The target was LfgN from Enterovibrio, with the sequence: MESAAPQRIQYFLRSMSNDVKAYNKLLSLLKQQKSLYTERDGKANEANIRLQAPLLQQLRRTSTERMECLISLGLPANEDGVAQLMRELPEKIAAQANLQWTSLHQLILECQEYSANSGHESATFHELARQMTQTDTPQQASPL

The starting minibinder had the sequence: MSELEQMKKALKELRRRKAKVAKILKRSGKYMSEDLREYYEDLYEDLKNAIFLLEIDKFIYEEYEEKKEEKQ

Structure prediction before any mutation:
Amino acid sequence: MESAAPQRIQYFLRSMSNDVKAYNKLLSLLKQQKSLYTERDGKANEANIRLQAPLLQQLRRTSTERMECLISLGLPANEDGVAQLMRELPEKIAAQANLQWTSLHQLILECQEYSANSGHESATFHELARQMTQTDTPQQASPL
Amino acid sequence: MSELEQMKKALKELRRRKAKVAKILKRSGKYMSEDLREYYEDLYEDLKNAIFLLEIDKFIYEEYEEKKEEKQ
């Protein structure tokens, strides 16, 4: 279990990179959806929604799995845990990883802004943003 | 060939390909259709990300596998 630390770190960093790409695509779809609604193109809107769904599913899953990675490494599942993880990396890798983390947060906020005009997805982006900026995650109570 | 040497060889090839795509964009980007330019820009970003991820893999290998062998 603990010998899987390299795989946990690797997953955290790899999923973050993939998610930046997914958020950029999702933001593009949300912007397009606003235009499609104005034009009343139901077929194009339906196709747009179908493209959003797997991206949202991925982003919710990987956000949860990154929190689980931090816990498995003995780190808090919050922004402090991420900072501690980054300090274990070479400076060049950590610098790029921190840029991607900042990009994720900014992209989530942009997606949240556009989703407020198109329906109920705003709660999803609110939760995703909240998961990135928590300072503490309560630990389990004492045994028994 | 060792795992580390395979990683170094793959990084060298990825960097070479990224440099080639950068040259294509610099030389021909203004003459490309929008679709073709977007294709090369996406490829450049994919190569940049692949290099970064492989640099992570190499670091993890050096820190955990190579050092584990030295401590035998």

All structures and outcomes here were computed by prediction, and none was measured in an experiment.

## Candidate 1

The binder was given Phe52Arg and Ile56Val. Its Phe52 had rested against target Ile93, Gln96, Ala97 and Gln100, and its Ile56 against target Leu13. Predicted binding deteriorated sharply versus the starting design, which remained the baseline. The binder could no longer be placed reliably. Putting a charge where a nonpolar ring had sat may have been costly, although the paired changes left the cause open.

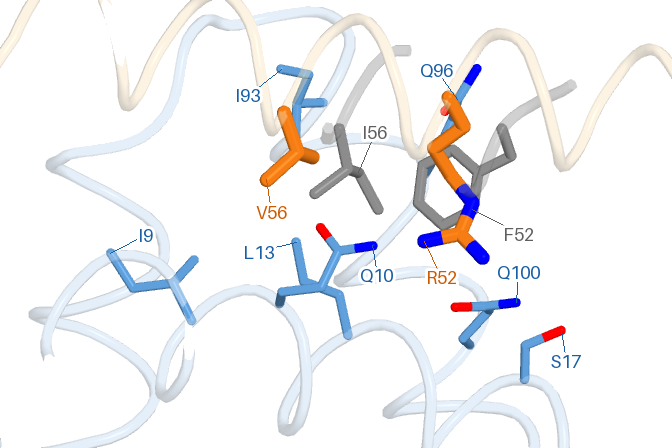
Phe52Arg and Ile56Val near target Leu13, Ile93 and Gln96, with old side chains gray, new ones orange and target residues blue. In every panel, a dashed line is a polar contact in that particular model; the text counts only contacts that most of the models share.

## Candidate 2

Next came Glu55Asn and Ile56Leu. Binder Glu55 had only grazed target Lys92 and Ile93, while Ile56 met target Leu13. The binder with both changes was predicted to roughly match the baseline, so neither was kept. Asn55 settled against target Ile93, and Leu56 reached target Gln10 as well as Leu13, but the added contacts brought no evident benefit.

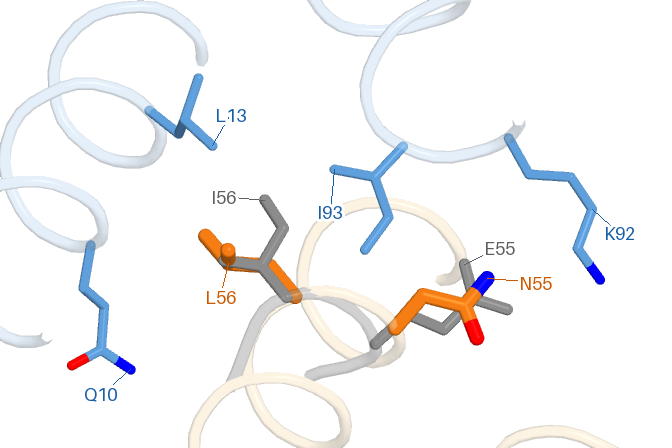
Glu55Asn and Ile56Leu beside target Gln10, Leu13, Lys92 and Ile93.

## Candidate 3

Phe52Met replaced the binder ring lying against target Ile93, Gln96, Ala97 and Gln100, and Leu53Ile altered its neighbor, which touched target Arg14. Relative to the baseline, predicted affinity was lowered, and the pair was dropped. No dependable bound arrangement emerged. Both replacements were hydrophobic, which suggested that shape mattered here too.

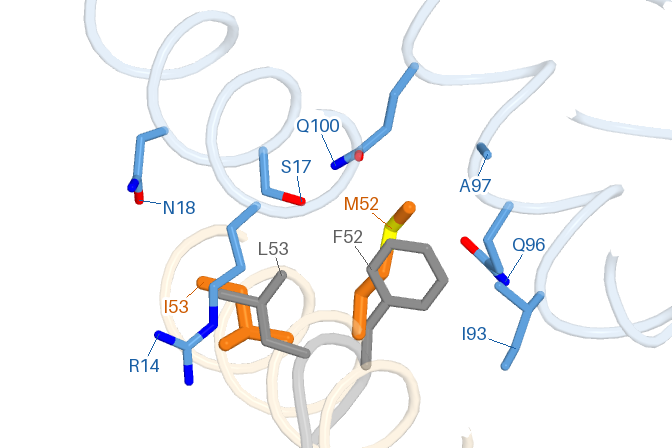
Phe52Met and Leu53Ile near target Arg14, Ile93 and Gln96.

## Candidate 4

Ile56Val alone removed a methyl group from the binder side chain touching target Leu13. Computed affinity showed an improvement, and this design became the baseline. Val56 still touched target Leu13, so the contacts did not explain the gain; perhaps the smaller residue fitted more comfortably. The result also pointed to Phe52Arg as the harmful change in candidate 1.

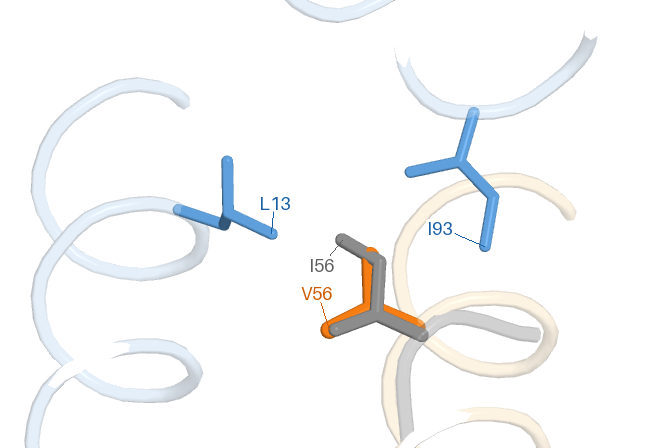
Ile56Val with target Leu13 and Ile93.

## Candidate 5

Phe59Gln and Ile60His made two binder positions polar. Phe59 had lain against target Pro90 and Ile93, and Ile60 against target Pro6 and Ile9. Modelled binding deteriorated greatly, and the baseline stood. The complex was too uncertain to interpret. Those target side chains offer no hydrogen bonds, so polar groups would probably gain little for the water they shed.

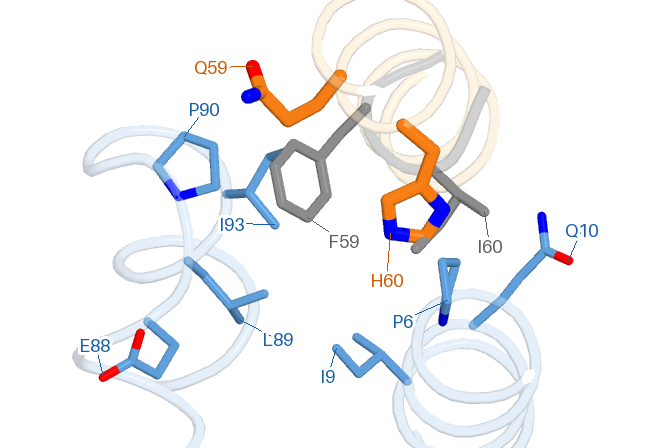
Phe59Gln and Ile60His near target Pro6, Ile9, Pro90 and Ile93.

## Candidate 6

Ser2Thr altered a binder loop residue with no lasting target contact, while Phe59Trp enlarged the ring against target Pro90 and Ile93. This binder was predicted to outbind the baseline, and both changes were carried forward. Trp59 kept those partners and added Leu89 in the target's loop. Binder Ile60 also gained target Gln10, while binder Glu55 left target Ile93. The broader ring covering more nonpolar surface was the likelier cause, though it was not tested alone.

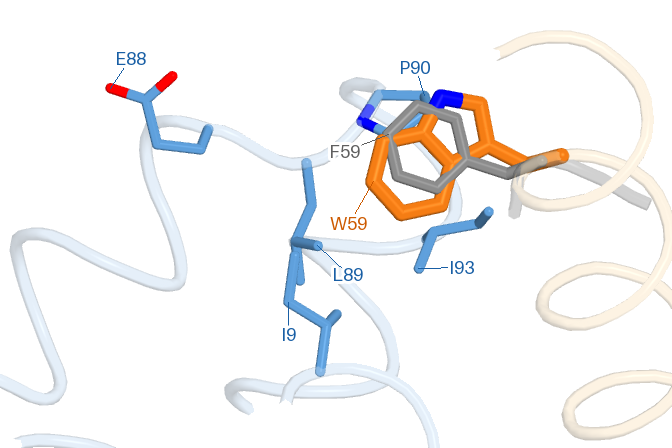
Phe59Trp beside target Leu89, Pro90 and Ile93.

## Candidate 7

Asp46Asn neutralized the binder's salt-bridge partner for target Lys21, and Phe52Leu removed the ring touching target Ile93, Gln96, Ala97 and Gln100. Expected affinity fell far below the baseline's, and both were discarded. Asn46 scarcely reached target Lys21, Leu52 held only target Ile93 and Gln96, and binder Asp57 lost its salt bridge to target Arg14. The missing charge, the missing ring or both could have been responsible.

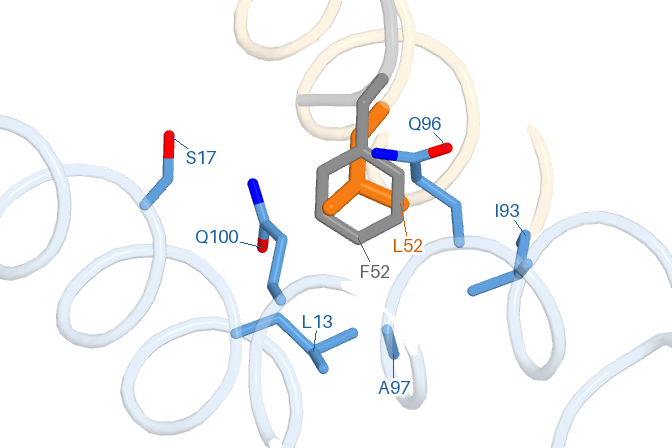
Phe52Leu near target Ile93, Gln96, Ala97 and Gln100.

## Candidate 8

Val56Glu was combined with Ile60Leu. Binder Val56 had touched target Leu13 and Ile93, and Ile60 had touched target Pro6 and Gln10. The affinity prediction was a steep decline from the baseline, which was retained. No trustworthy placement was found. Burying a carboxylate between hydrophobic residues was a plausible penalty, but Leu60 may have contributed.

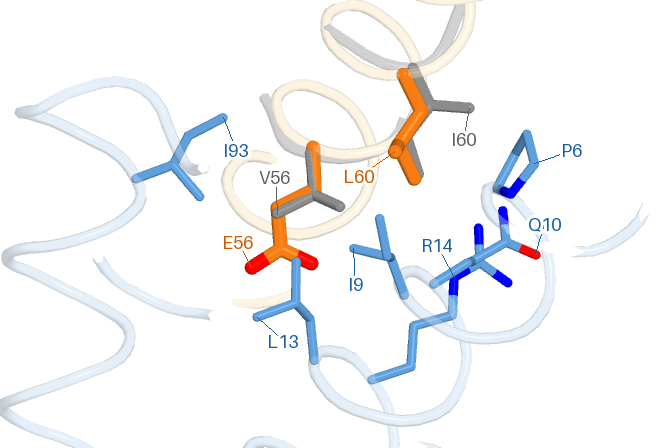
Val56Glu and Ile60Leu near target Pro6, Gln10, Leu13 and Ile93.

## Candidate 9

Asp57Arg reversed the charge of a binder residue that had hydrogen-bonded to target Gln10 and formed a salt bridge with target Arg14. Predicted binding held about steady, and the baseline kept its aspartate. Arg57 lost both interactions and merely brushed target Gln10. These bonds apparently added little, perhaps because water competes well for such polar groups.

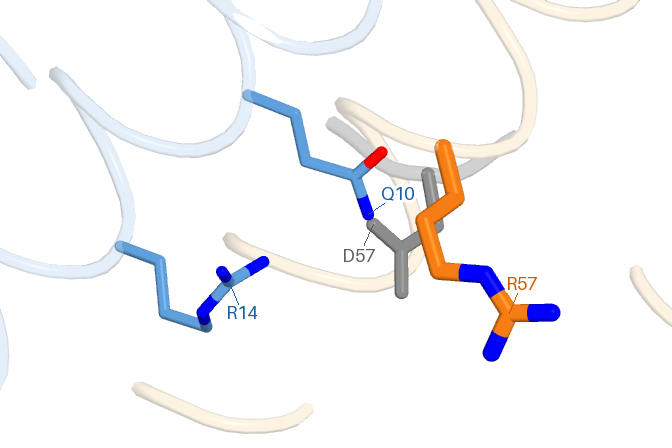
Asp57Arg with target Gln10 and Arg14.

## Candidate 10

Val56Tyr enlarged the binder residue against target Leu13 and Ile93, while Trp59Thr shrank the one against target Leu89, Pro90 and Ile93. This binder was predicted to underperform the baseline by a wide margin and was set aside. Tyr56 added target Ile9, Gln10 and a hydrogen bond to the Pro6 backbone, but Thr59 retained only target Pro90. Contacts shifted elsewhere too, with binder Tyr64 leaving target Pro6. The bulky Tyr56 may have displaced the helix while Thr59 left the target's loop poorly covered.

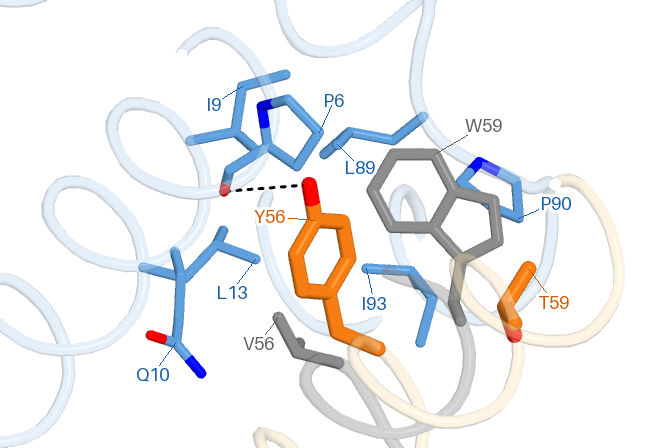
Val56Tyr and Trp59Thr near target Pro6, Leu13, Pro90 and Ile93.

## Candidate 11

Phe52Leu and Tyr64Leu replaced two binder rings, the first against target Ile93, Gln96, Ala97 and Gln100, the second against target Pro6. Relative to the baseline, computed affinity was greatly lowered, and neither change was kept. Leu52 reached only target Gln96 and Gln100, and Leu64 had no stable partner. Phe52Leu had now appeared in two large declines, which cast suspicion on it without isolating it.

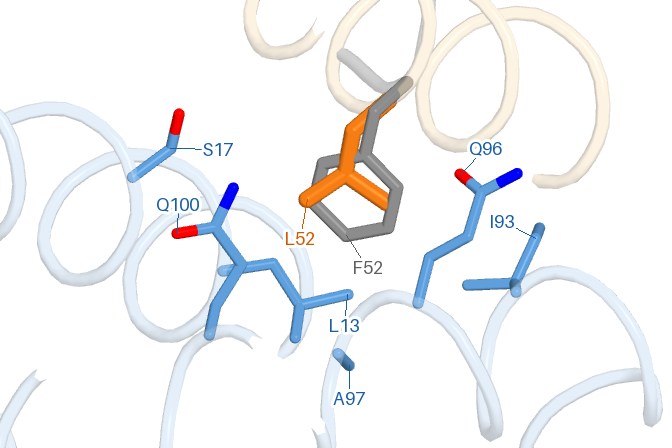
Phe52Leu beside target Ile93, Gln96 and Gln100.

## Candidate 12

Lys48Arg altered a binder residue that skimmed target Gln96, and Phe52Tyr added a hydroxyl to the ring against target Ile93, Gln96, Ala97 and Gln100. Predicted affinity showed no real departure from the baseline, which stayed in place. Arg48 remained marginal, and Tyr52 touched target Ile93 and Gln96. Leu52 had those same partners in candidate 7, so a flat aromatic ring may have mattered more than the particular residues reached.

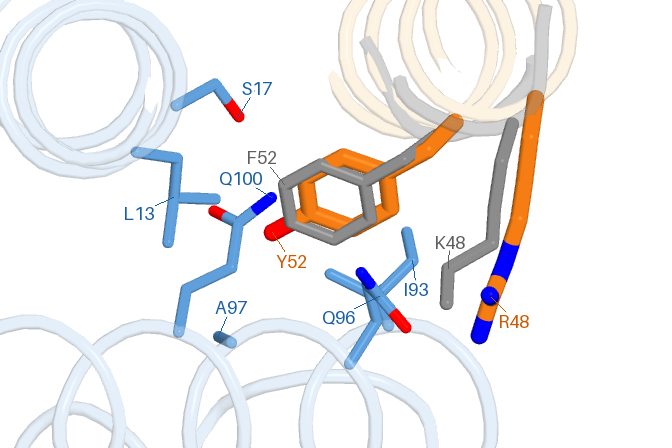
Lys48Arg and Phe52Tyr near target Ile93, Gln96 and Gln100.

## Candidate 13

The binder received Phe52Ile and Leu53Ile. Phe52 had contacted target Ile93, Gln96, Ala97 and Gln100, and Leu53 had contacted target Arg14 and Ser17. Modelled binding deteriorated severely versus the baseline, and the pair was rejected. Ile52 kept only target Gln96, Ile53 kept only target Arg14, and binder Asn49 lost its hydrogen bond to target Gln100. Isoleucine branches close to the backbone and probably could not span the same surface.

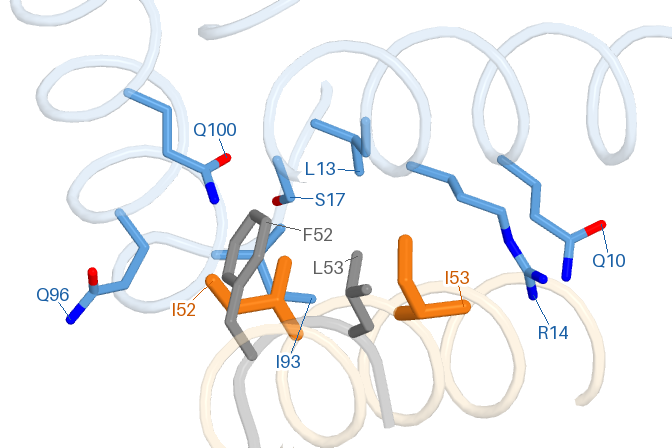
Phe52Ile and Leu53Ile near target Arg14, Ser17, Gln96 and Gln100.

## Candidate 14

Lys9Glu, in the binder's first helix, accompanied Glu63Ile in its second. Neither old residue had touched the target consistently. The resulting binder was expected to outbind the baseline and replaced it. Glu9 still had no steady partner, whereas Ile63 rested on target Pro6. Binder Phe52 also gained target Ser17, Val56 gained target Gln10, and Tyr64 hydrogen-bonded to the backbone of target Ser3. Nonpolar cover for the proline ring was a plausible explanation, although an effect of Glu9 could not be excluded.

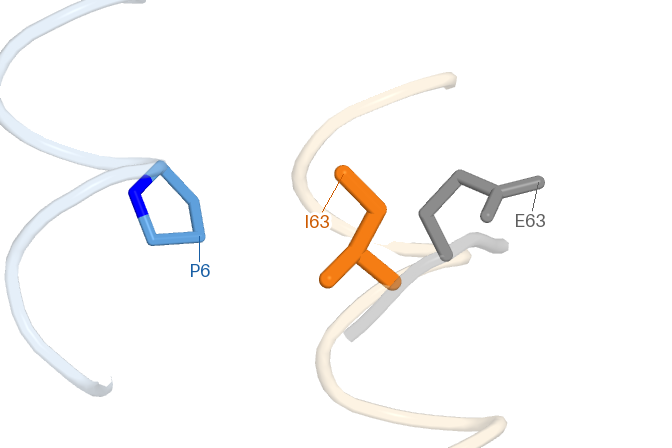
Glu63Ile beside target Pro6.

## Candidate 15

Lys48Val and Ile60Val shortened two binder side chains. Lys48 had grazed target Gln96, and Ile60 had sat against target Pro6 and Gln10. Relative to the baseline, predicted affinity was raised, and both changes were adopted. The valines kept the same partners, while binder Phe52 gained target Met16 and binder Tyr64 lost a hydrogen bond to target Gln7. The helix may have settled more favorably, but the contacts did not reveal which change helped.

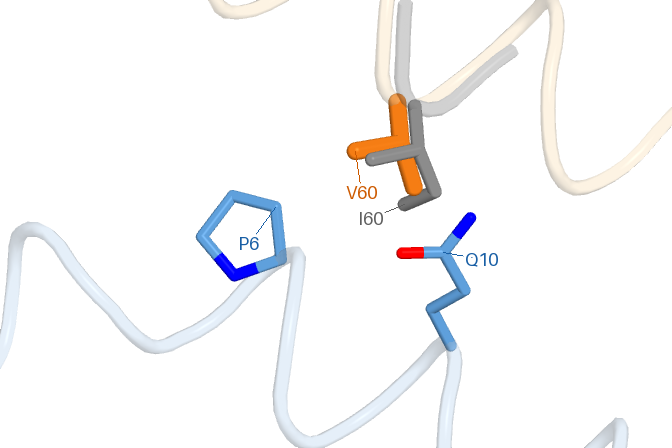
Ile60Val with target Pro6 and Gln10.

## Candidate 16

Tyr39Phe changed a binder residue without a regular target partner, and Lys67Arg changed one that lightly touched target Glu2 and Ser3. Computed affinity showed no clear departure from the baseline, so neither was retained. Phe39 remained unengaged, while Arg67 lay against target Ser3 and hydrogen-bonded to the backbone of target Met1, Glu2 and Ser3. Chain ends are often mobile, which may have limited the value of those bonds.

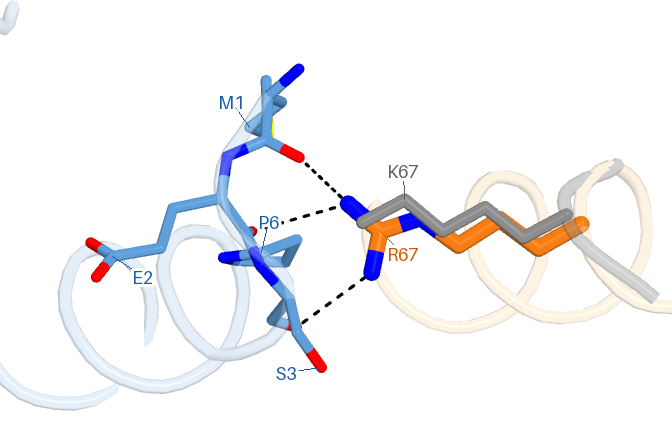
Lys67Arg near target Met1, Glu2 and Ser3.

## Candidate 17

Val56Ile restored the binder's original residue against target Gln10 and Leu13, and Val60Ala trimmed the one against target Pro6 and Gln10. Predicted binding deteriorated versus the baseline, and both were dropped. Ile56 kept the same partners, but Ala60 lost target Pro6. Binder Tyr64 also lost target Pro6 and Ser3, and binder Asp46 its salt bridge to target Lys21, although binder Trp59 now reached target Pro6. Isoleucine may have been too large, consistent with candidate 4, and alanine too small.

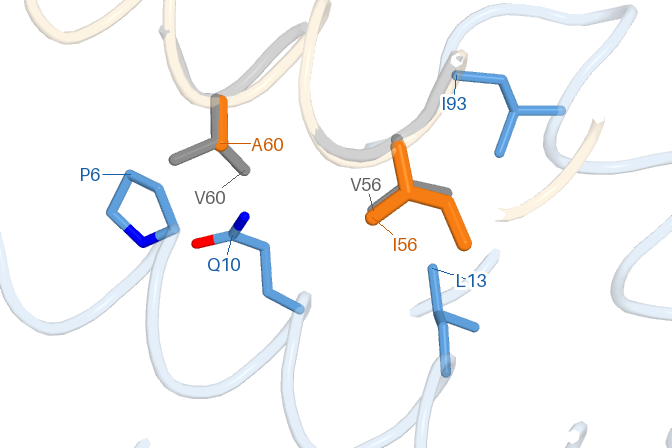
Val56Ile and Val60Ala near target Pro6, Gln10 and Leu13.

## The best design

Candidate 15 was the best overall, with predicted binding far better than the starting design's. It carried Ser2Thr, Lys9Glu, Lys48Val, Ile56Val, Phe59Trp, Ile60Val and Glu63Ile.

Its sequence was: MTELEQMKEALKELRRRKAKVAKILKRSGKYMSEDLREYYEDLYEDLVNAIFLLEVDKWVYEIYEEKKEEKQ

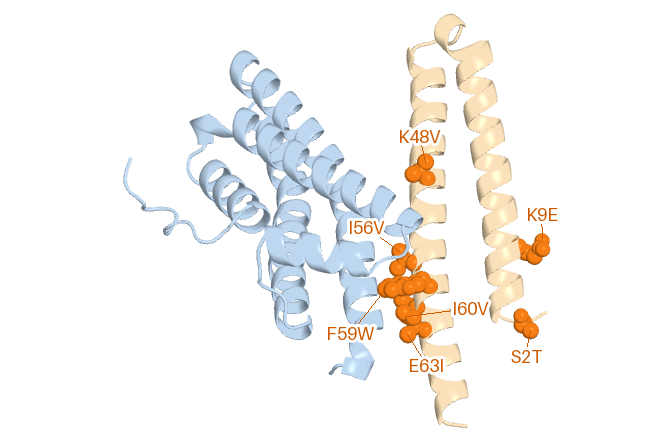
The final complex, with the target pale blue, the binder pale orange and side chains that differ from the start as orange spheres.

## What the predictions favored

The predictions favored a largely hydrophobic face on the binder's second helix, combining large rings with compact side chains. Binder position 52 was best served by an aromatic residue, phenylalanine or comparably tyrosine, against the target helix bearing Ile93 and Gln96. Tryptophan at binder position 59 covered target Leu89, Pro90 and Ile93. Valines suited binder positions 56 and 60, along target Pro6, Gln10 and Leu13, while binder Ile63 and Tyr64 added cover for that proline. The best design also retained Leu53 against target Arg14, Asp46 paired with target Lys21, and Asn49 bonded to target Gln100, though their separate worth was untested.

The predictions disfavored designs with a nonaromatic residue at binder position 52, charge or a large ring at 56, smaller polar residues at 59, or histidine or alanine at 60. These cautions came from paired changes, so each remained an inference. Polar bonds alone were a poor guide: removing the binder's salt bridge to target Arg14 or adding hydrogen bonds to the target's N-terminus left predicted binding about the same.